Substitutions in a minibinder against a DUF4325 protein

The target was a DUF4325 domain-containing protein from Flavobacteriales, and the sequence used may represent one domain of it. Its binding site was mostly helical, with adjoining loops, and combined hydrophobic, polar and charged surfaces.

Target sequence: MEINLGDFKNSYSSVFTGRPQGKLARQKLNLDKIDNSSEVIYVIIPDGVSSINPSFFLGLFFDSYKKLKDKFNTKYKFKFLSNNPETINVLQENINDALRNAHNSVNVDFNNLFKL

Starting minibinder, 71 residues: SELEKNKKIEEKKKKKAIKKYKEKEKKYAAGGSLKDKKAFILARVVRLMLEKLGIMPDLALETALEYVKKL

Predicted complex (target, then binder):
């Protein structure tokens, strides 16, 4: 199954941004239901996208990450339609940054946090 | 590079958020009400998540709110 994020980008912008915009995209794509399925999902990042703000990514996928954890990367595969290697590297780093934040948030040890 | 520029912007946002929640900690530190005690704990948890765990501000707030609700 493929989902294309192009529909959720502001037409004036090459950037996906905003936590509320990510949450709205999640609702429109019905990802709560998709996360219950066994399907592998190919997420298409269209040509002309220059960055994915981690807040947008987490609005879209943080609830999926909380549910799937280690299986998130098995469930969701990202495809970058850009032919520019530098653009692909930026987009991959944006996603990696968001996933690192998700991992750190899910694994907070609140008992130890106050001893810092 | 564009990656380096974006990382500097995100660090600036994180530093601003740390200042914000330090001010909120001070504001609620002397409060005796349950609301003030919960607001203090929330501000402190968010600040620690930003400073010690490197979690971005909006996710830190969401996670801290869930923690405080269970108190």
């Amino acid at each position: 199954m493929e989902i294309n994020l192009g529909d959720f980008k502001n037409s004036y912008s090459s950037v996906f941004t905003g936590r509320p915009q990510g949450k709205l995209a999640r609702q429109k794509l019905n990802l709560d239901k998709i996360d219950n399925s066994s399907e592998v999902i190919y997420v298409i990042i269209p040509d002309g996208v220059s960055s994915i703000n981690p807040s947008f990514f987490l609005g879209l996928f943080f609830d999926s990450y909380k549910k799937l954890k280690d299986k998130f990367n098995t469930k969701y595969k990202f495809k970058f339609l850009s032919n520019n290697p530098e653009t692909i590297n930026v987009l991959q780093e944006n996603i990696n940054d968001a996933l690192r934040n998700a991992h750190n948030s899910v694994n907070v040890d609140f008992n130890n946090l106050f001893k810092l | 590079s564009e990656l380096e520029k974006n990382k500097k912007i995100e660090e600036k946002k994180k530093k601003k958020a740390i200042k914000k929640y330090k001010e909120k900690e001070k504001k609620y530190a002397a409060g005796g009400s349950l609301k003030d005690k919960k607001a203090f704990i929330l501000a402190r948890v968010v600040r620690l998540m930003l400073e010690k765990l490197g979690i971005m501000p909006d996710l830190a707030l969401e996670t801290a709110l869930e923690y405080v609700k269970k108190l």

All structures and binding outcomes here were predicted by computer, and none was measured.

In the starting model, the binder's second helix lay against a hydrophobic patch formed by target Val108, Phe110, Leu113, Phe114 and Leu116. The loop after it rested near target Pro54 and Asn101, and acidic residues on the third helix paired with target Arg19 and Lys66. The first helix met target Val90 and Glu93 through Leu3. Each mutant was made from, and compared with, the current lead, meaning the best design up to that point.

Val45Tyr, in the binder's second helix, made the modelled interaction much weaker. Valine had sat against target Phe110 and Phe114, whereas the mutant could not be placed reliably on the target. An aromatic ring might seem a natural partner for two phenylalanines, but there was probably too little room for one.

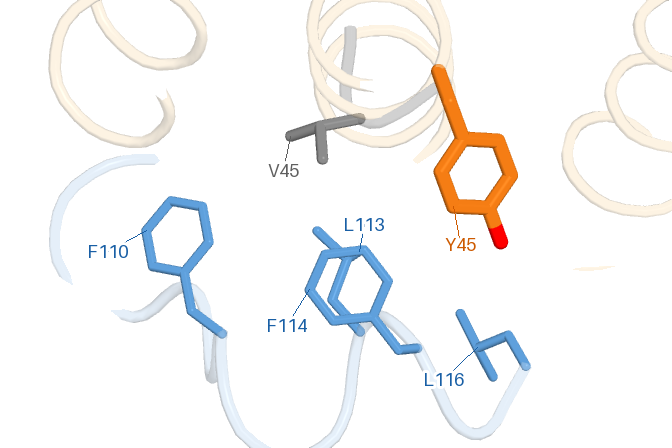
Val45Tyr beside target Phe110, Leu113, Phe114 and Leu116, with the old side chain in gray, the new one in orange and target residues in blue. Each close-up shows one of several predicted models, with close polar atoms joined by dashes; the text follows the consensus of the predictions, so the two can differ.

Leu53Lys in the second helix and Leu59Arg in the third together weakened the modelled interaction. Binder Leu53 had covered target Val108 and Leu113, while Leu59 had lain against target Phe62, Asn101 and Ser105. No dependable binding arrangement emerged. Burying a charge in place of a leucine is generally costly, though either substitution could have been responsible.

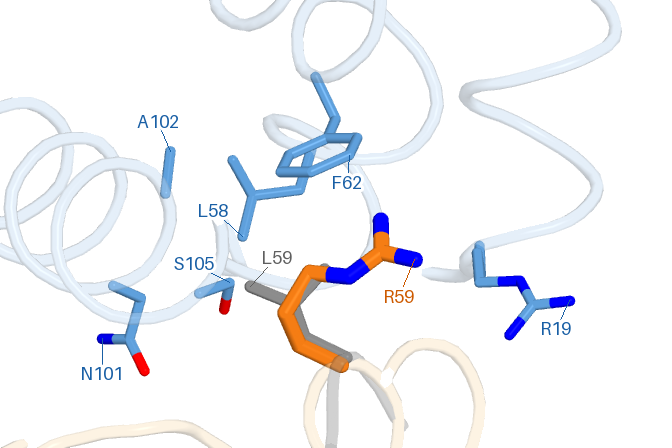
Leu59Arg among target Leu58, Phe62, Asn101 and Ser105.

With Ile9Lys, in the first helix, the modelled interaction was essentially unchanged. Neither side chain made a lasting contact with the target, which probably explains the tolerance. Binder Tyr67 lost its contact with target Phe114 at no evident cost. The substitution was not kept.

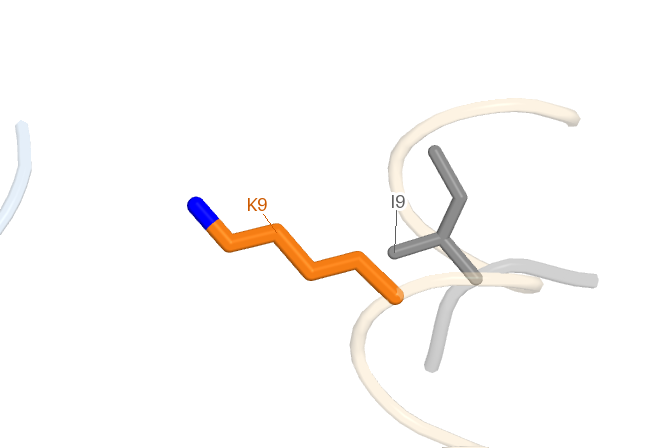
Ile9Lys, with no target residue near enough to be drawn.

Leu48Lys weakened the modelled interaction sharply. From the second helix, the leucine had nestled against target Leu113 and Phe114, and with lysine the complex was no longer predicted with confidence. Lysine has a long hydrocarbon stem, but its charged tip was probably a poor match for these nonpolar neighbours.

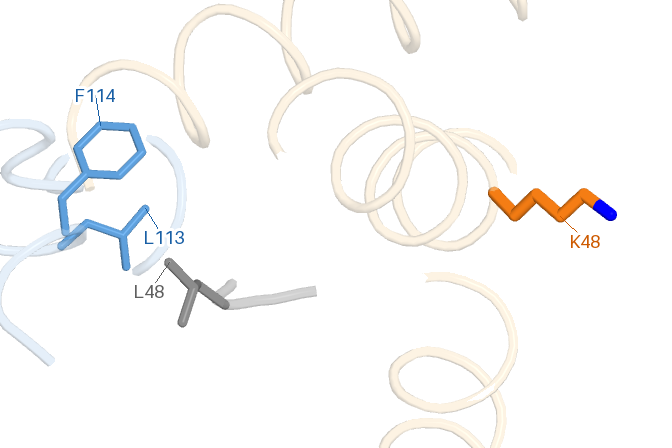
Leu48Lys, overlaid on the earlier design's pose, beside target Leu113 and Phe114.

The mutant combining Leu3Glu and Glu66Met also had a far weaker modelled interaction. Binder Leu3 had touched target Val90 and Glu93, and Glu66, in the third helix, had formed a salt bridge with target Lys66. The mutant had no reliable placement, so two explanations remained open: repulsion between the new glutamate and target Glu93, and loss of the salt bridge.

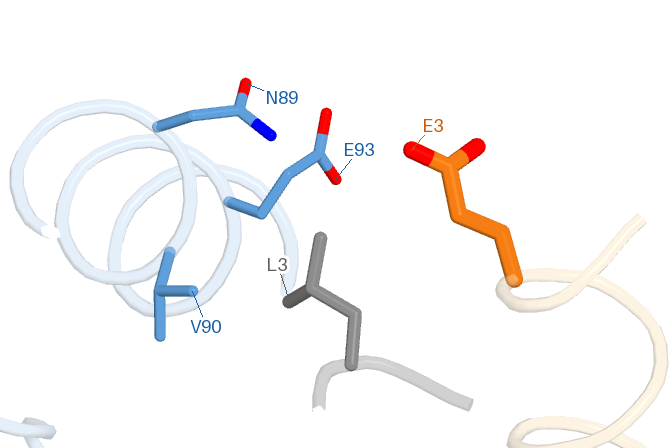
Leu3Glu, overlaid on the earlier design's pose, near target Asn89, Val90 and Glu93.

Glu10Asp with Glu66Ala greatly weakened the modelled interaction. Binder Glu10, in the first helix, had only grazed target Asn53, while alanine at position 66 removed the charge that paired with target Lys66. The binding geometry again became uncertain. Two such results pointed toward the salt bridge, although Glu66 was never changed alone.

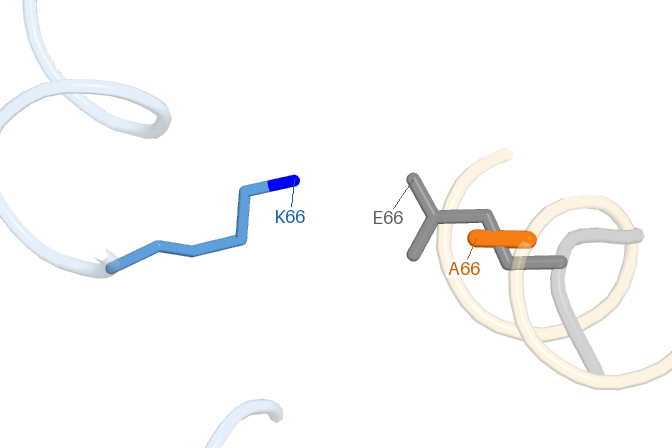
Glu66Ala opposite target Lys66.

Asn6Gln, in the first helix, made the modelled interaction much stronger. Asparagine had found no steady partner, but glutamine formed a hydrogen bond with target Asn94, and binder Glu2 came to rest against target Val90. Both side chains end in an amide, so the extra methylene probably supplied the reach needed to use it. This mutant became the current lead.

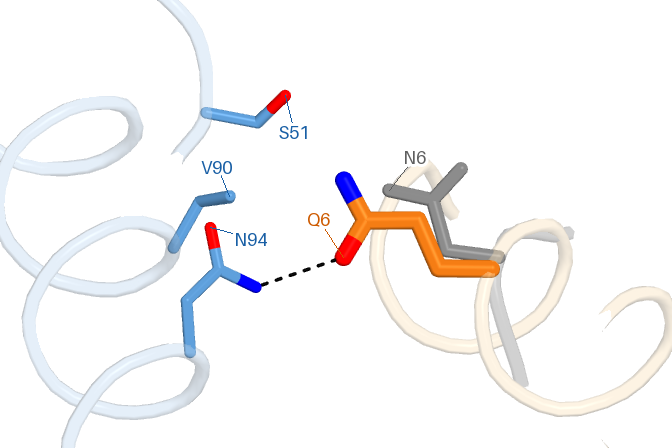
Asn6Gln with target Ser51, Val90 and Asn94.

Leu53Gly left the modelled interaction about where it was. In the current lead, this leucine had contacted target Val108 and Leu113 and made a backbone hydrogen bond to target Asn104; glycine only brushed Asn104 and Leu113. Its neighbours appeared to compensate, as binder Met49 settled against target Val108 and Phe110 and binder Gly54 took over the hydrogen bond, though some packing was lost elsewhere. The lead kept its leucine.

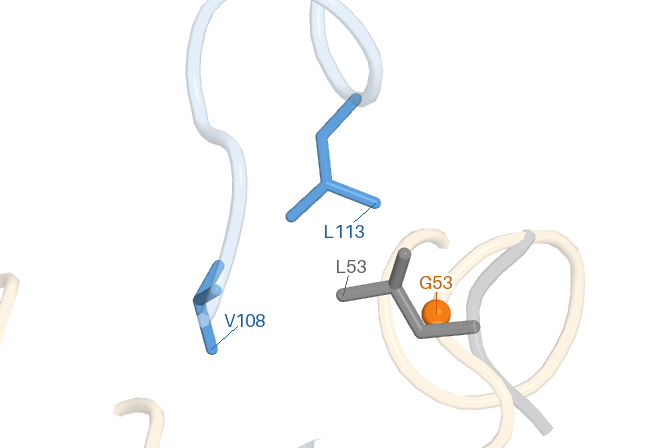
Leu53Gly beside target Val108 and Leu113.

Pairing Lys52Met with Tyr67Trp gave a much weaker modelled interaction. Binder Lys52, in the second helix, had leaned on target Leu116, and Tyr67, in the third, on target Phe110 and Phe114. The larger tryptophan may have fitted poorly, but without a trustworthy model of the complex, and with methionine introduced alongside it, the cause stayed unresolved.

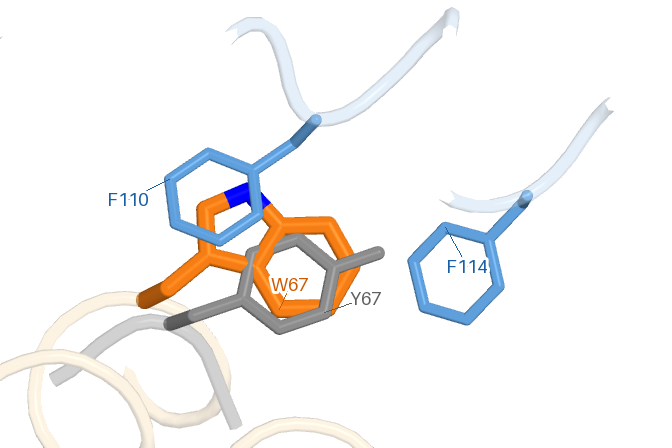
Tyr67Trp next to target Phe110 and Phe114.

Glu62Phe and Tyr67Gln, both in the third helix, made the modelled interaction weaker. Binder Glu62 had formed a salt bridge with target Arg19 while lying near the like charge of target Asp63. The new phenylalanine exchanged both for packing against the target's own Phe62. Binder Gln67 still reached target Phe110 but not Phe114. The added hydrophobic contact apparently did not repay the lost charge pair and ring packing.

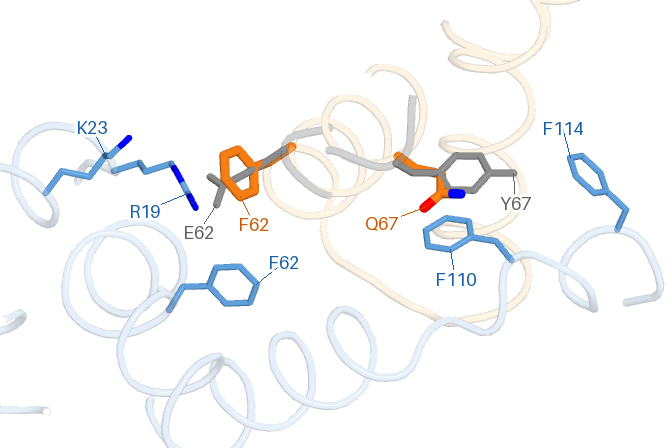
Glu62Phe and Tyr67Gln with target Arg19, Phe62, Phe110 and Phe114.

Tyr67Phe alone weakened the modelled interaction severely. Removing just the hydroxyl left no confidently predicted complex, even though phenylalanine should suit target Phe110 and Phe114. The tyrosine's contacts did not explain this. Since the mutant carrying glutamine here had held its place, a polar tip may have mattered.

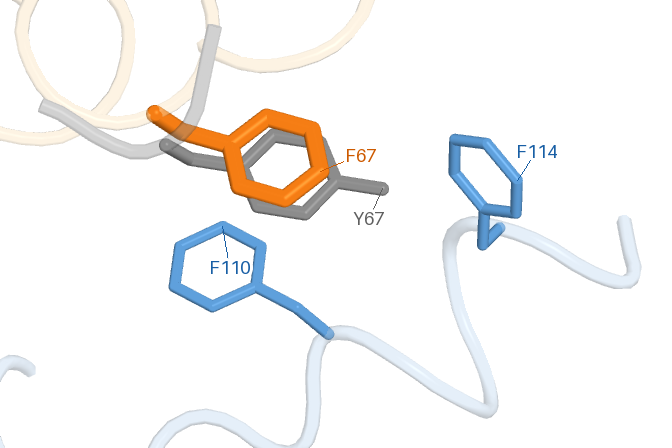
Tyr67Phe beside target Phe110 and Phe114.

With Lys7Arg and Asp58Glu, the modelled interaction grew stronger. In the first helix, Lys7 had lacked a steady partner, whereas arginine formed salt bridges with target Glu93 and Asp97, as its broad guanidinium group is well suited to do. In the third helix, Glu58 preserved the aspartate's salt bridge to target Arg19 and hydrogen bond to target Ser55, while its packing shifted from Arg19 to Ser55. Binder Glu2 and Leu3 lost touch with target Val90. The new salt bridges offered a plausible explanation, but neither substitution was tested alone, and both were carried forward.

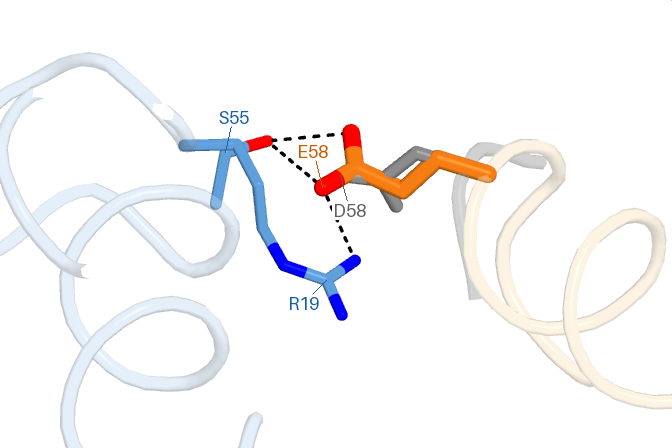
Asp58Glu with target Arg19 and Ser55.

Arg7Glu together with Lys52Arg weakened the modelled interaction. Reversing the charge at binder position 7 removed the salt bridges to target Glu93 and Asp97. Binder Lys52 had no steady contact in the current lead, and arginine there gained hydrogen bonds to the backbone of target Leu113 and Lys115, plus packing against Leu116. These gains seemingly could not offset placing an acid near an acidic patch.

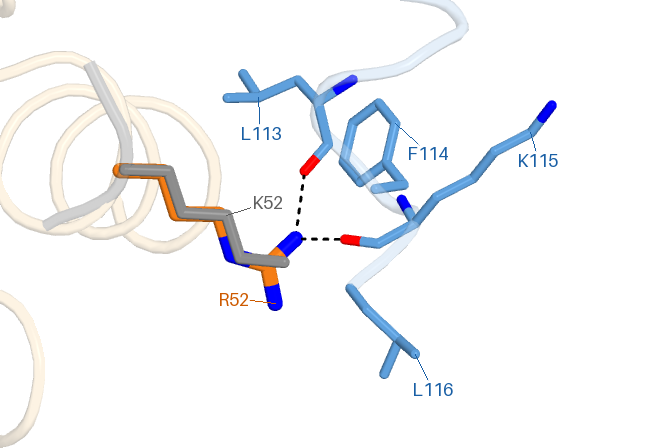
Lys52Arg alongside target Leu113, Phe114, Lys115 and Leu116.

Gln6Asp and the loop substitution Gly54Leu produced a far weaker modelled interaction. Aspartate hydrogen-bonded to target Ser51 as well as Asn94, and binder Leu54 took over the backbone bond to target Asn104 from Leu53, so the contacts gave little sign of so large a loss. Partly burying the acid's charge, or losing glycine's backbone freedom in the loop, may have been costly.

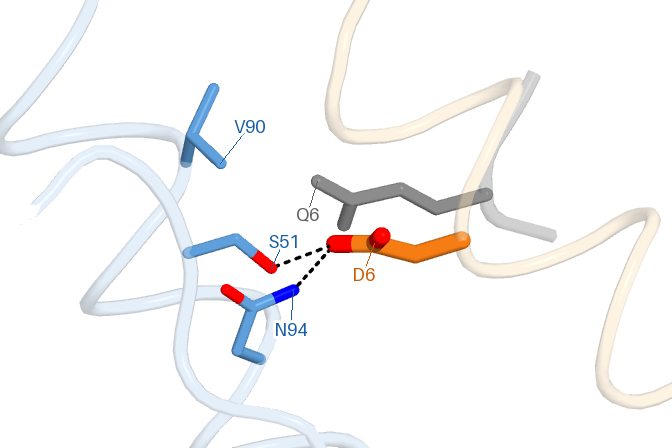
Gln6Asp near target Ser51, Val90 and Asn94.

After Leu48Ala, the modelled interaction was much weaker. Alanine lacks the branched side chain that had rested on target Leu113 and Phe114, and the mutant found no reliable placement. Taken with Leu48Lys, this suggested that avoiding charge was not enough and that the position needed hydrophobic bulk.

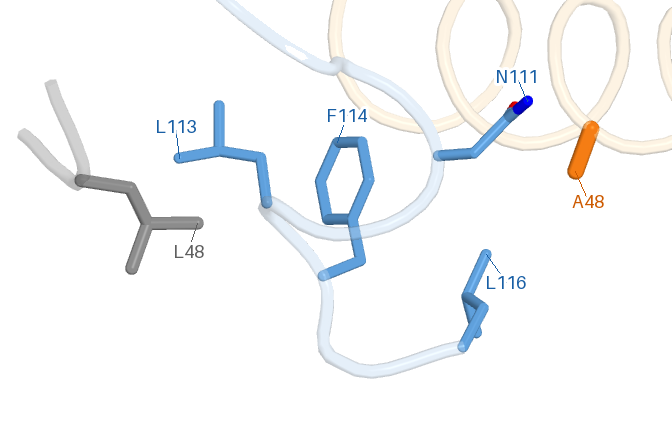
Leu48Ala, overlaid on the earlier design's pose, with target Asn111, Leu113, Phe114 and Leu116.

Leu3Ile combined with Gln6Asn weakened the modelled interaction greatly. Isoleucine kept the contact with target Glu93 and added one with Val90, but asparagine only skimmed target Ser51 and Asn94, losing the hydrogen bond. This agreed with the earlier gain from glutamine, although isoleucine, which favors helices less than leucine does, may have contributed.

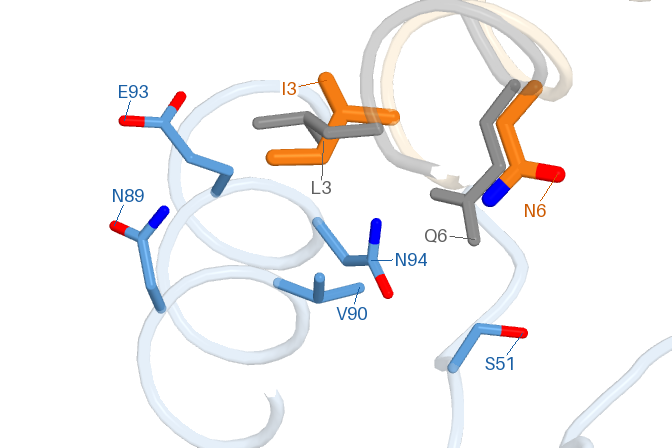
Leu3Ile and Gln6Asn with target Ser51, Val90, Glu93 and Asn94.

Val45Ala and Thr63Asn together strengthened the modelled interaction. In the current lead, Thr63 of the third helix had made only glancing contact with target Ser105 and Phe110. Asparagine hydrogen-bonded to both the backbone and side chain of Ser105 and lay against Phe110. Binder Ala45 gave up target Phe110 but retained Phe114, while binder Ile41 reached Phe114 and binder Met49 met target Val108 and Phe110. Binder Glu62 also no longer sat near target Asp63 or Phe62. The smaller alanine may have let its neighbours settle as the amide secured the serine, but their shares could not be separated. Both entered the current lead.

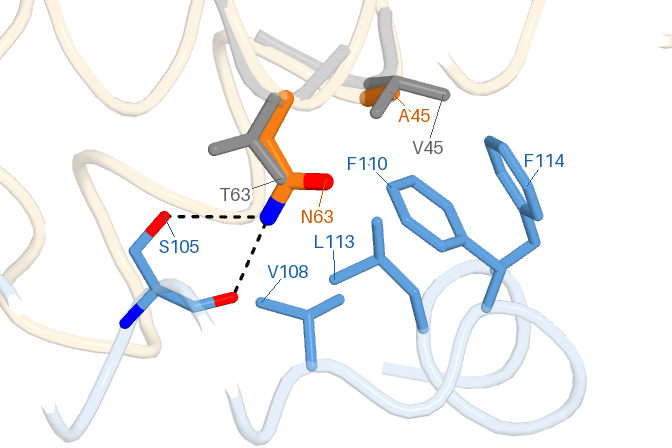
Val45Ala and Thr63Asn among target Ser105, Val108, Phe110, Leu113 and Phe114.

Ala45Leu with Asn63Tyr made the modelled interaction far weaker. Leucine touched target Phe110 and Phe114, and tyrosine spread across target Phe62, Lys66, Ser105 and Phe110. However, the hydrogen bonds to Ser105 disappeared, binder Leu48 lost target Phe114, and binder Met49 lost target Val108 and Leu113. The larger side chains probably made their own contacts at the expense of better ones.

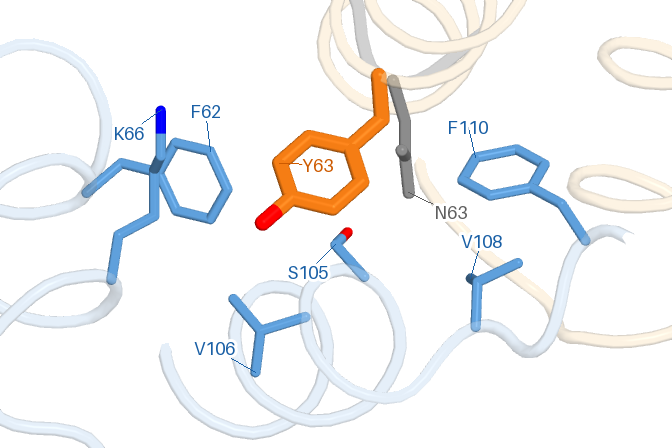
Asn63Tyr with target Phe62, Lys66, Ser105 and Phe110.

Introducing Leu53Arg and Met56Asp led to a much weaker modelled interaction. Binder Met56 had extended from the loop onto target Pro54, Leu58 and Asn101, with a backbone hydrogen bond to Asn101, and binder Leu53 had covered target Val108 and Leu113. The mutant could not be positioned with confidence. Charges probably suited these largely nonpolar contacts poorly, even though position 53 had tolerated glycine.

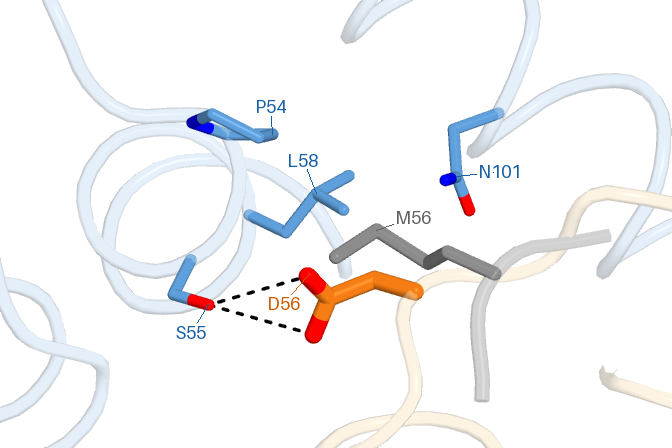
Met56Asp beside target Pro54, Ser55, Leu58 and Asn101.

The best design overall carried Asn6Gln, Lys7Arg, Val45Ala, Asp58Glu and Thr63Asn. Its interface was confidently predicted, and its modelled interaction was much stronger than that of the starting design.

Final sequence: SELEKQRKIEEKKKKKAIKKYKEKEKKYAAGGSLKDKKAFILARAVRLMLEKLGIMPELALENALEYVKKL

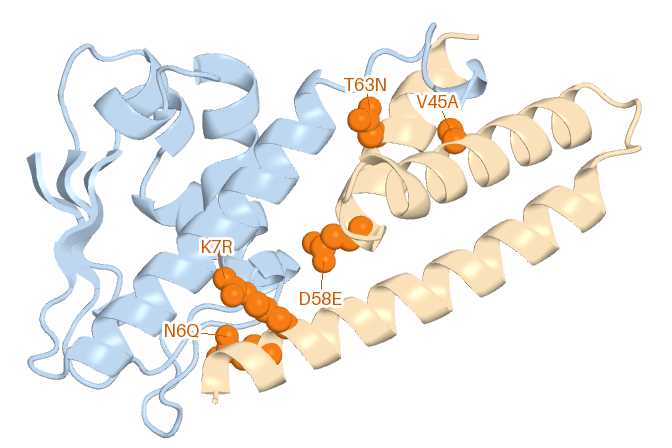
The final complex, with the target in pale blue, the binder in pale orange and the side chains that differ from the start as orange spheres.

Against this target, the predictions favored a closely fitted hydrophobic contact with target Phe110, Leu113 and Phe114. On the binder, that meant leucine at position 48, a small side chain at 45 and tyrosine at 67. Binder Met56 and Leu59 covered the neighbouring surface around target Leu58 and Asn101, though the case for keeping them nonpolar came only from paired substitutions.

Around that core, the predictions favored polar side chains with the right reach and charge. The clearest was binder Gln6, bonding to target Asn94. Paired substitutions also supported binder Arg7 facing target Glu93 and Asp97, binder Asn63 on target Ser105, acids at binder positions 58 and 62 for target Arg19, and binder Glu66 for target Lys66. They argued against putting charges on the hydrophobic surfaces, crowding positions 45 and 63, shortening the side chain at 6 or 48, and replacing Tyr67, even with phenylalanine.